# Fitting a helical minibinder to an EthD domain

A protein surface that mixes nonpolar and charged side chains poses a chemical problem. Covering hydrocarbon releases ordered water, but covering a charge strips away water that must be replaced by a suitable partner. The site considered here, on an EthD domain-containing protein from Colletotrichum, sets tryptophan, methionine and leucine beside arginine and glutamate. A 78-residue minibinder meets it with two helices.

Target sequence: MTQQKPVASRTALALTGPAPERGRYLRITMYIRKLPGITDEYFHAYWANNHREAALANSTFAAKIRRYSQYHITPELREQAARLGGTVLDFDGAAEFWVESLEDWEAIWGDPEFVRILSADMANFVLEPLHVTLGYDYLVVGKDWEAAPAA

Starting binder: GKKMKPLEIFLKHEDDLYEIAKAEPNNKSVPKVYMKLFFVAFFTADREKFRKADEDHYNSVKSPKLKAALKKIIEDAS

Modelled complex:
């Protein structure tokens, strides 16, 4: 892709339409990288099974999480993304959580049992540092998902 | 190694922090310190930021057991 010429002025255009409807749940995304000494296959399997089971076993986590998904990035997909152009993020995945509020997220981490389980288990396969974003989804196309019930 | 990474220091002392949290269930500063040290260890990977966070906690907490644990962590991070 050739470098696009900037618009002569990036003046603010008039806003149109109503404000979009924000999704109900706060989304936390944690981008992670695998430890250098393990294979990609091991990292993805451990995360999908061993680590997932450890997190789900905690009652505070289970009571507060409304949706949890794992975004797995493989070397093949990273290479394909590079062929599309642009800058490709150098992560092996992203853990994504939806909660009612930031207070609920903080309550999970305020459980010393959760911190103990997660800190010990993350050290088995994740390379520090982690990268985090907080945000809300605005659904534009598709159907909304069904939240896990509140405990 | 000669200089432990923040995560190595945290993991070395996390049993002590966990036991203090269990022993002082009404002291809300213990799980808060435990969580924040975990986050600083995993999010920054920077010894100086980790040490500063530990010192700030040491100066703000009241529990003698928690202060003693933080002193040991600060020594490892020095």
């Amino acid at each position: 892709m050739t470098q696009q010429k900037p618009v002569a002025s990036r003046t603010a255009l008039a806003l149109t339409g109503p404000a979009p409807e924000r999704g109900r749940y706060l989304r936390i995304t944690m981008y992670i990288r695998k430890l250098p000494g393990i294979t990609d296959e091991y990292f993805h399997a451990y995360w999908a099974n061993n680590h997932r089971e450890a997190a789900l076993a905690n009652s505070t986590f289970a009571a507060k999480i409304r949706r949890y998904s794992q975004y797995h990035i493989t070397p093949e997909l990273r290479e394909q993304a590079a062929r599309l152009g642009g800058t490709v993020l150098d992560f092996d995945g992203a853990a994504e959580f939806w909660v009612e509020s930031l207070e609920d997220w903080e309550a999970i981490w305020g459980d010393p049992e959760f911190v103990r389980i997660l800190s010990a288990d993350m050290a088995n396969f994740v390379l520090e540092p982690l990268h985090v974003t907080l945000g809300y989804d605005y659904l534009v196309v598709g159907k909304d998902w069904e939240a896990a019930p509140a405990a | 190694g000669k200089k432990m990474k923040p995560l190595e220091i945290f993991l070395k002392h996390e049993d002590d922090l966990y036991e203090i949290a269990k022993a002082e269930p009404n002291n809300k500063s213990v799980p808060k310190v435990y969580m924040k040290l975990f986050f600083v260890a995993f999010f920054t990977a920077d010894r100086e930021k980790f040490r500063k966070a530990d010192e700030d906690h040491y100066n703000s907490v009241k529990s003698p057991k928690l202060k003693a644990a933080l002193k040991k962590i600060i020594e490892d991070a020095s």

All structures and binding effects below, however reasonable they seem, come from computation rather than measurement. Each variant makes its changes in the parent, the best binder so far, and is compared with it.

## Glu14→Gln + Tyr18→Arg

In binder helix 1, Glu14 forms a salt bridge with target Arg116. Tyr18 lies against target Pro112, Glu113 and Arg116, and hydrogen bonds to Glu113. The variant ranks far lower and has no reliable bound arrangement. Losing the ring and placing a positive charge near Arg116 may both contribute.

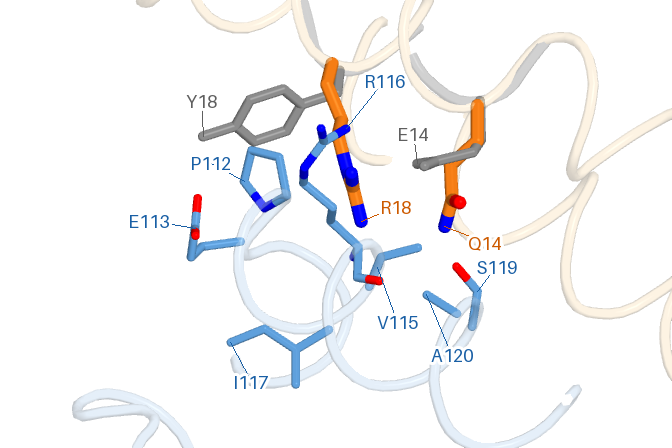
Glu14→Gln + Tyr18→Arg on the parent's pose, with old side chains gray, new ones orange, and target residues, including Glu113 and Arg116, blue. The close-ups each come from a single predicted structure, whose polar contacts are dashed; the description keeps to bonds found in a majority of the models.

## Phe42→Met + Thr44→Ser

In helix 2, Phe42 contacts target Met122, Glu128 and Leu130, and shares a backbone hydrogen bond with Leu130. Thr44 grazes target Pro129. The pair is computed to be strongly unfavorable, and the binder's placement becomes uncertain. This parent may be unable to spare the packing that the larger side chains supply.

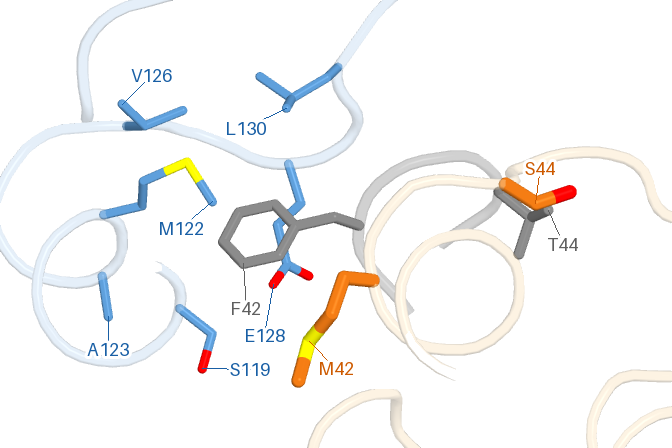
Phe42→Met + Thr44→Ser near target Met122, Glu128 and Leu130.

## Phe42→Met + Asp54→Ala

The same ring beside target Met122 is replaced, now together with Asp54, a helix 3 residue without lasting target contact. Again the model finds binding much less likely and settles on no pose. Suspicion falls on the shared methionine in this background, although neither variant tests it alone.

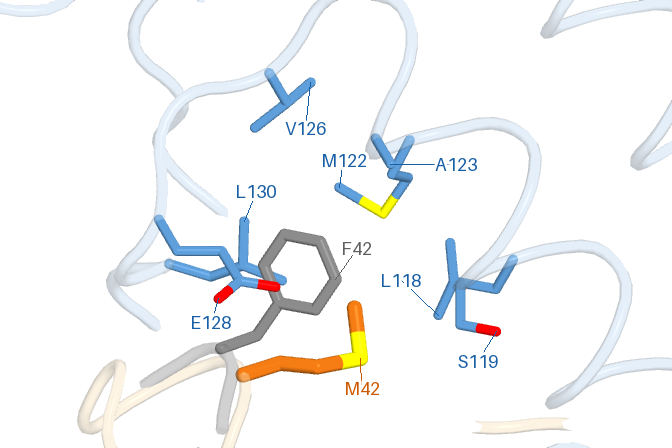
Phe42→Met among target Met122, Val126 and Leu130.

## Lys5→Phe + Tyr18→Trp

Lys5, in a binder loop, brushes target Glu128, while Tyr18 covers target Pro112, Glu113 and Arg116. These changes are predicted to impair binding severely, leaving no dependable contacts to inspect. Tryptophan is aromatic, but its wider ring system may fit poorly where tyrosine sits.

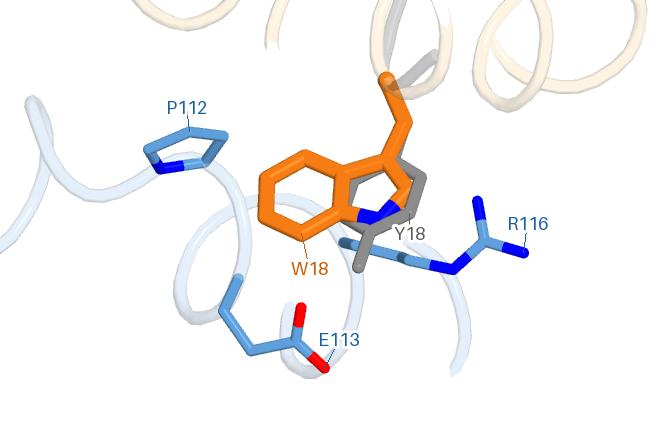
Tyr18→Trp on the parent's pose, beside target Pro112, Glu113 and Arg116.

## Phe10→Leu + Leu11→Val

Both helix 1 residues make light contact, Phe10 with target Val115 and Ser119, and Leu11 with target Ser119 and Ala123. The variant ranks far below the parent and cannot be placed with confidence. Shortening side chains that only just reach the target plausibly leaves a gap.

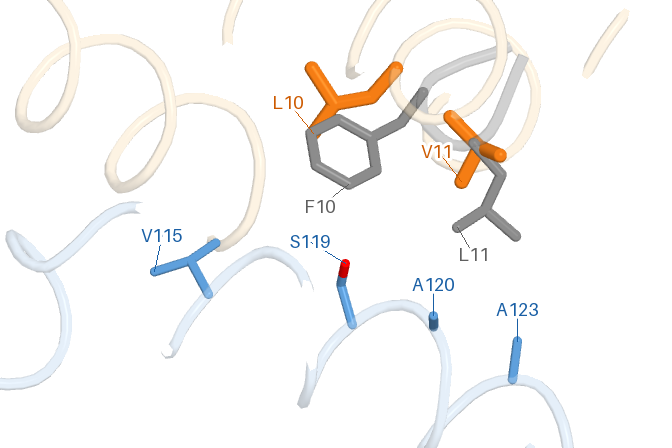
Phe10→Leu + Leu11→Val facing target Val115, Ser119 and Ala123.

## Glu14→Val + Tyr34→Met

Glu14 pairs with target Arg116, and Tyr34, in helix 2, rests on target Pro112 and Val115. Replacing both is predicted to improve binding greatly, and this variant becomes the parent.

Val14 now packs against Arg116, which keeps its salt bridge to binder Asp15, and Met34 retains the tyrosine's partners. Binder Phe10 settles onto target Val115, and Leu11 onto target Ser119 and Ala120. In exchange, Tyr18 loses its hydrogen bond to target Glu113, Pro31 its contact with target Gly110, and Phe38 its contact with target Val115.

Arginine has a hydrocarbon stem that valine can cover, and a slimmer, flexible methionine may let the helices seat more closely. Either change, or both, could account for the gain.

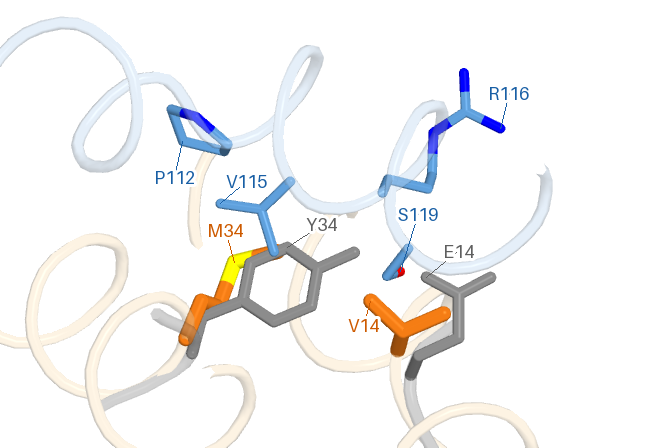
Glu14→Val + Tyr34→Met against target Pro112, Val115 and Arg116.

## Phe42→Met + Thr44→Ser, with Val14 and Met34

In the new parent, Phe42 still meets target Met122, Glu128 and Leu130, and Thr44 still skims target Pro129. This time the pair ranks higher, and both changes are carried forward.

Met42 keeps the contacts with Met122 and Leu130, including the backbone hydrogen bond, and trades Glu128 for target Val126. Ser44 remains marginal, while binder Phe38 loses contact with Met122. A flexible chain may suit this nonpolar patch once the rest of the interface has shifted. The same pair is strongly unfavorable in the starting binder, so its effect depends on the surrounding sequence.

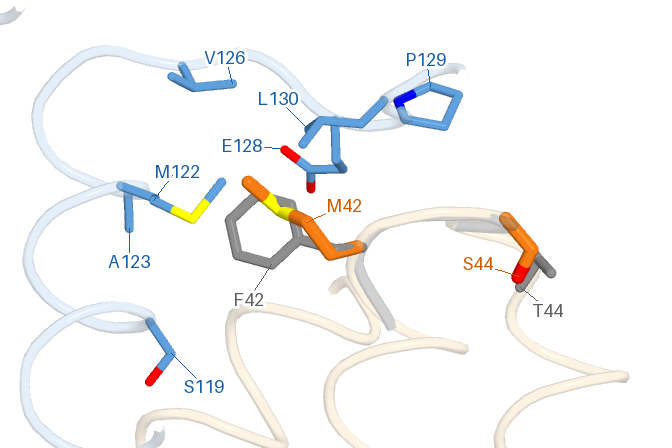
Phe42→Met + Thr44→Ser near target Met122, Val126, Pro129 and Leu130.

## Phe39→Asp + Met42→Leu

Phe39, in helix 2, leans on target Trp109, and Met42 spans target Met122, Val126 and Leu130. By the model, this variant is much less likely to bind, and no clear pose emerges. Burying a carboxylate against tryptophan is probably costly, which makes the leucine hard to judge.

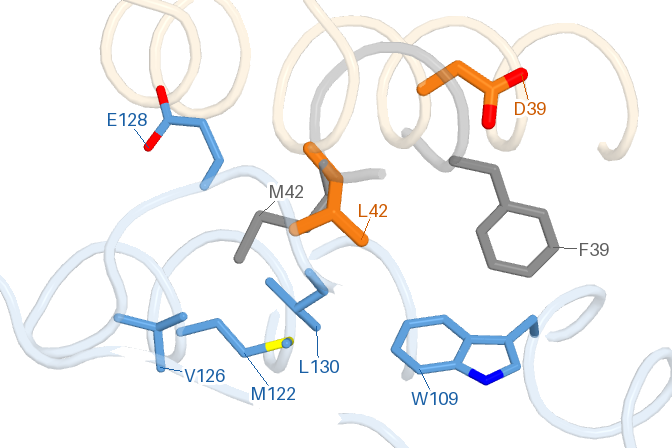
Phe39→Asp + Met42→Leu on the parent's pose, with target Trp109, Met122 and Leu130.

## Met34→Arg + Phe50→Tyr

Met34 covers target Pro112 and Val115, whereas Phe50, in helix 3, has no steady partner on the target. The combination is computed to be highly unfavorable, with an uncertain binding geometry. Proline and valine side chains cannot compensate a buried charge, so arginine is the likelier cause.

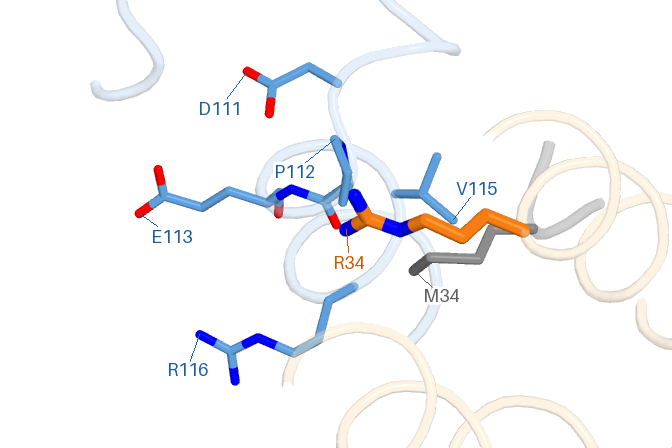
Met34→Arg on the parent's pose, near target Pro112 and Val115.

## Ser44→Leu + Ala53→Leu

Ser44 scarcely reaches target Pro129, and Ala53, in helix 3, makes no sustained target contact. With two leucines the design ranks far lower and lacks a trustworthy pose. The parent's contacts do not explain so large an effect.

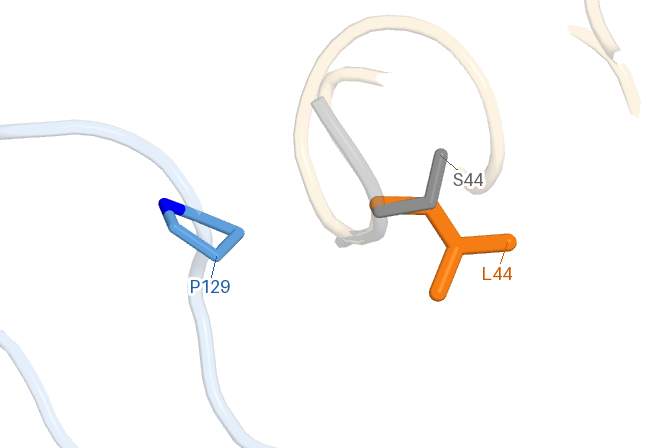
Ser44→Leu beside target Pro129.

## Asp15→Ala + Phe43→Val

Asp15 supplies the salt bridge to target Arg116, and Phe43, late in helix 2, contacts target Met30 and Leu130. The changes are predicted to impair binding sharply, and the complex is poorly defined. Alanine cannot pair with a charge and valine has less reach than phenylalanine, so either loss could matter.

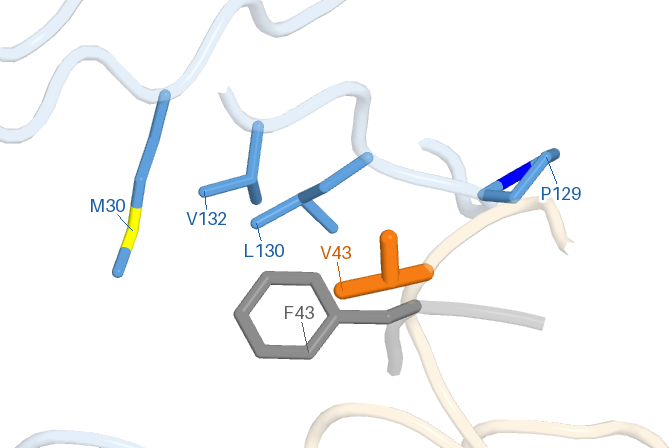
Phe43→Val near target Met30 and Leu130.

## Pro31→Leu + Phe43→Leu

Pro31, early in helix 2, sits against target Pro112, while Phe43 reaches target Met30 and Leu130. The variant ranks much lower. Leu31 still touches Pro112, and Leu43 keeps Leu130 but exchanges Met30 for target Val132. The ring's reach toward Met30 may be important, as may proline's constraint on the backbone.

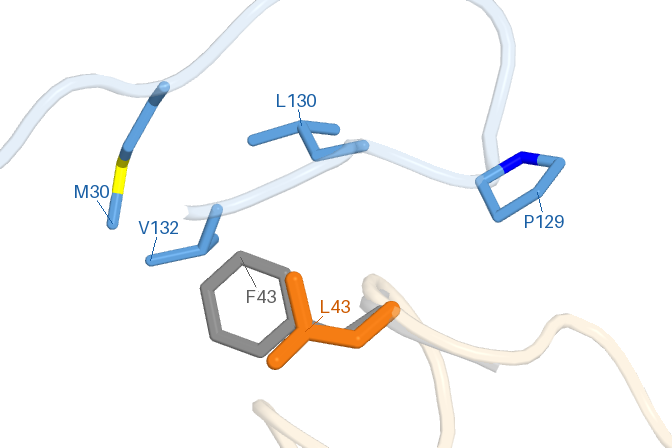
Phe43→Leu among target Met30, Leu130 and Val132.

## Leu11→Ile + Phe39→Asp

Leu11 lies over target Ser119 and Ala120, and Phe39 over target Trp109. Binding becomes far less likely by the model, which offers no firm placement. Both variants containing Asp39 fare badly, consistent with Trp109 needing a nonpolar neighbor, though the branching of isoleucine may add a cost.

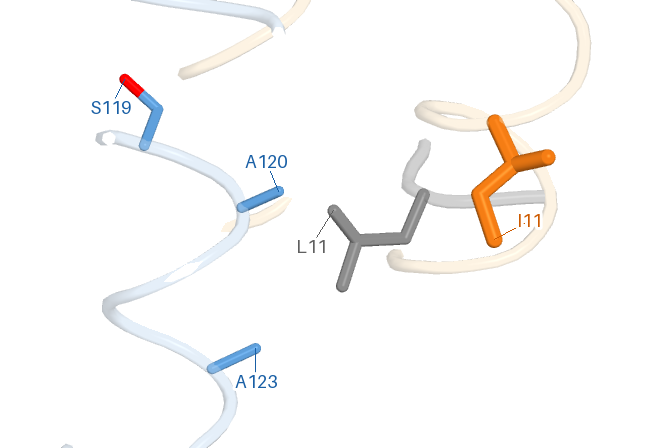
Leu11→Ile facing target Ser119, Ala120 and Ala123.

## Tyr18→Trp + Phe43→Ile

Tyr18 contacts target Pro112, Glu113 and Arg116, and across the interface Phe43 contacts target Met30 and Leu130. Changing both is computed to be very unfavorable, and no convincing complex results. Both replacements are hydrophobic, which suggests that shape matters at one or both positions.

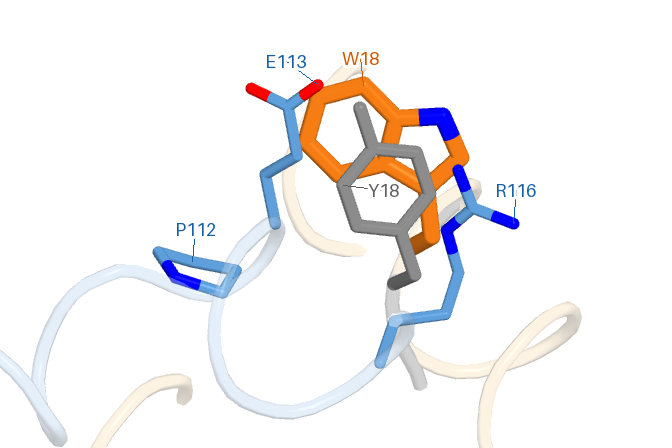
Tyr18→Trp overlaid on the parent's pose, with target Pro112, Glu113 and Arg116.

## Leu7→Arg + Tyr18→Asn

Leu7, in helix 1, rests against target Glu128, and Tyr18 against the patch around target Pro112. This variant ranks far lower, with no reliable pose. Arginine could in principle pair with Glu128, but any such benefit may be outweighed by losing the broad tyrosine ring.

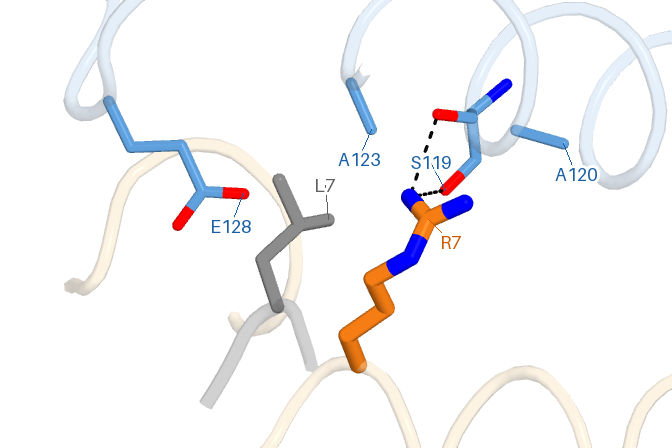
Leu7→Arg near target Ala123 and Glu128.

## Leu11→Phe + Phe39→Tyr

Leu11 meets the small target residues Ser119 and Ala120, while Phe39 meets target Trp109. Enlarging both is predicted to impair binding greatly and leaves the pose unresolved. Phenylalanine may crowd the target helix, or the tyrosine hydroxyl may be buried without a partner.

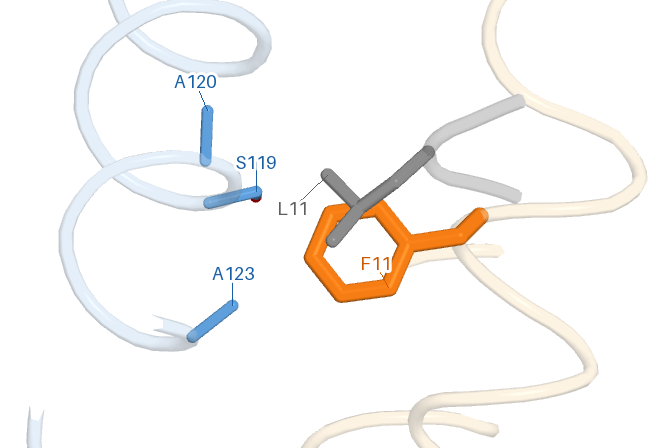
Leu11→Phe beside target Ser119, Ala120 and Ala123.

## Pro31→Val + Ala41→Gly

Pro31 contacts target Pro112, and Ala41, also in helix 2, lightly touches target Glu128. The pair is computed to be strongly unfavorable. Yet Val31 keeps Pro112 and adds target Gly110, and binder Phe43 gains target Val132, so the contacts do not explain the result. Glycine may destabilize the helix, or the proline may help shape its beginning.

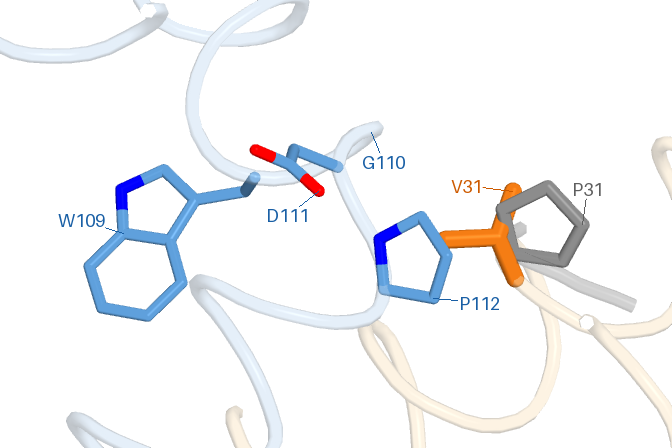
Pro31→Val near target Gly110 and Pro112.

## Lys5→Thr + Asp56→Glu

Lys5 only brushes target Glu128, and Asp56, in helix 3, has no persistent target contact. The variant ranks about level with the parent, which is retained. Thr5 and Glu56 are as peripheral as the residues they replace, which probably explains the tolerance.

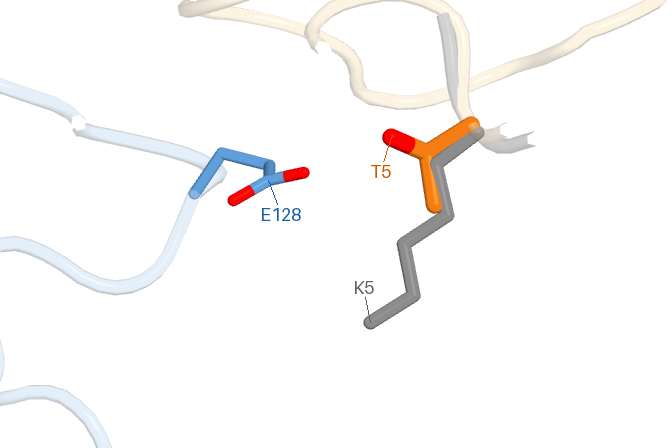
Lys5→Thr beside target Glu128.

## Glu14→Val + Tyr34→Met + Phe42→Met + Thr44→Ser

The best design of the series carries these four changes. It ranks far higher than the starting binder, and its interface is predicted with confidence.

Final binder: GKKMKPLEIFLKHVDDLYEIAKAEPNNKSVPKVMMKLFFVAMFSADREKFRKADEDHYNSVKSPKLKAALKKIIEDAS

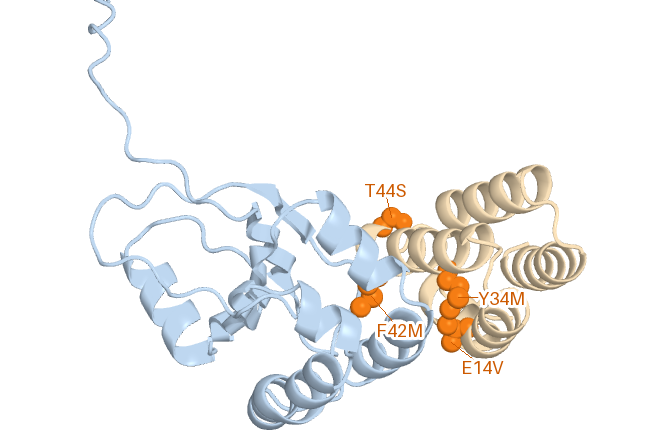
The final complex, with the target pale blue, the binder pale orange, and side chains that differ from the start as orange spheres.

The predictions favor a largely nonpolar face built from two helices. On binder helix 1, Phe10 and Leu11 cover target Val115, Ser119 and Ala120, and Tyr18 lays its ring beside target Pro112. Target Arg116 receives both nonpolar packing from Val14 and an opposite charge from Asp15.

On helix 2, they favor flexible methionines at position 34, against target Pro112 and Val115, and at position 42, against target Met122, Val126 and Leu130, where the backbones also share a hydrogen bond. Met42 with Ser44 is favored only once Val14 and Met34 are present. Binder Met35, Phe38 and Phe39 give target Trp109 hydrophobic neighbors, and the ring of Phe43 reaches target Met30.

The model disfavors variants that put a charge at binder position 34 or 39, reshape Leu11, replace Tyr18 or Pro31, or substitute a smaller aliphatic side chain for Phe43. Because every variant changes two residues, each of these preferences is an inference. Together they point to a binder that matches the shape of the nonpolar patches and brings charge into the interface only where the target offers a partner.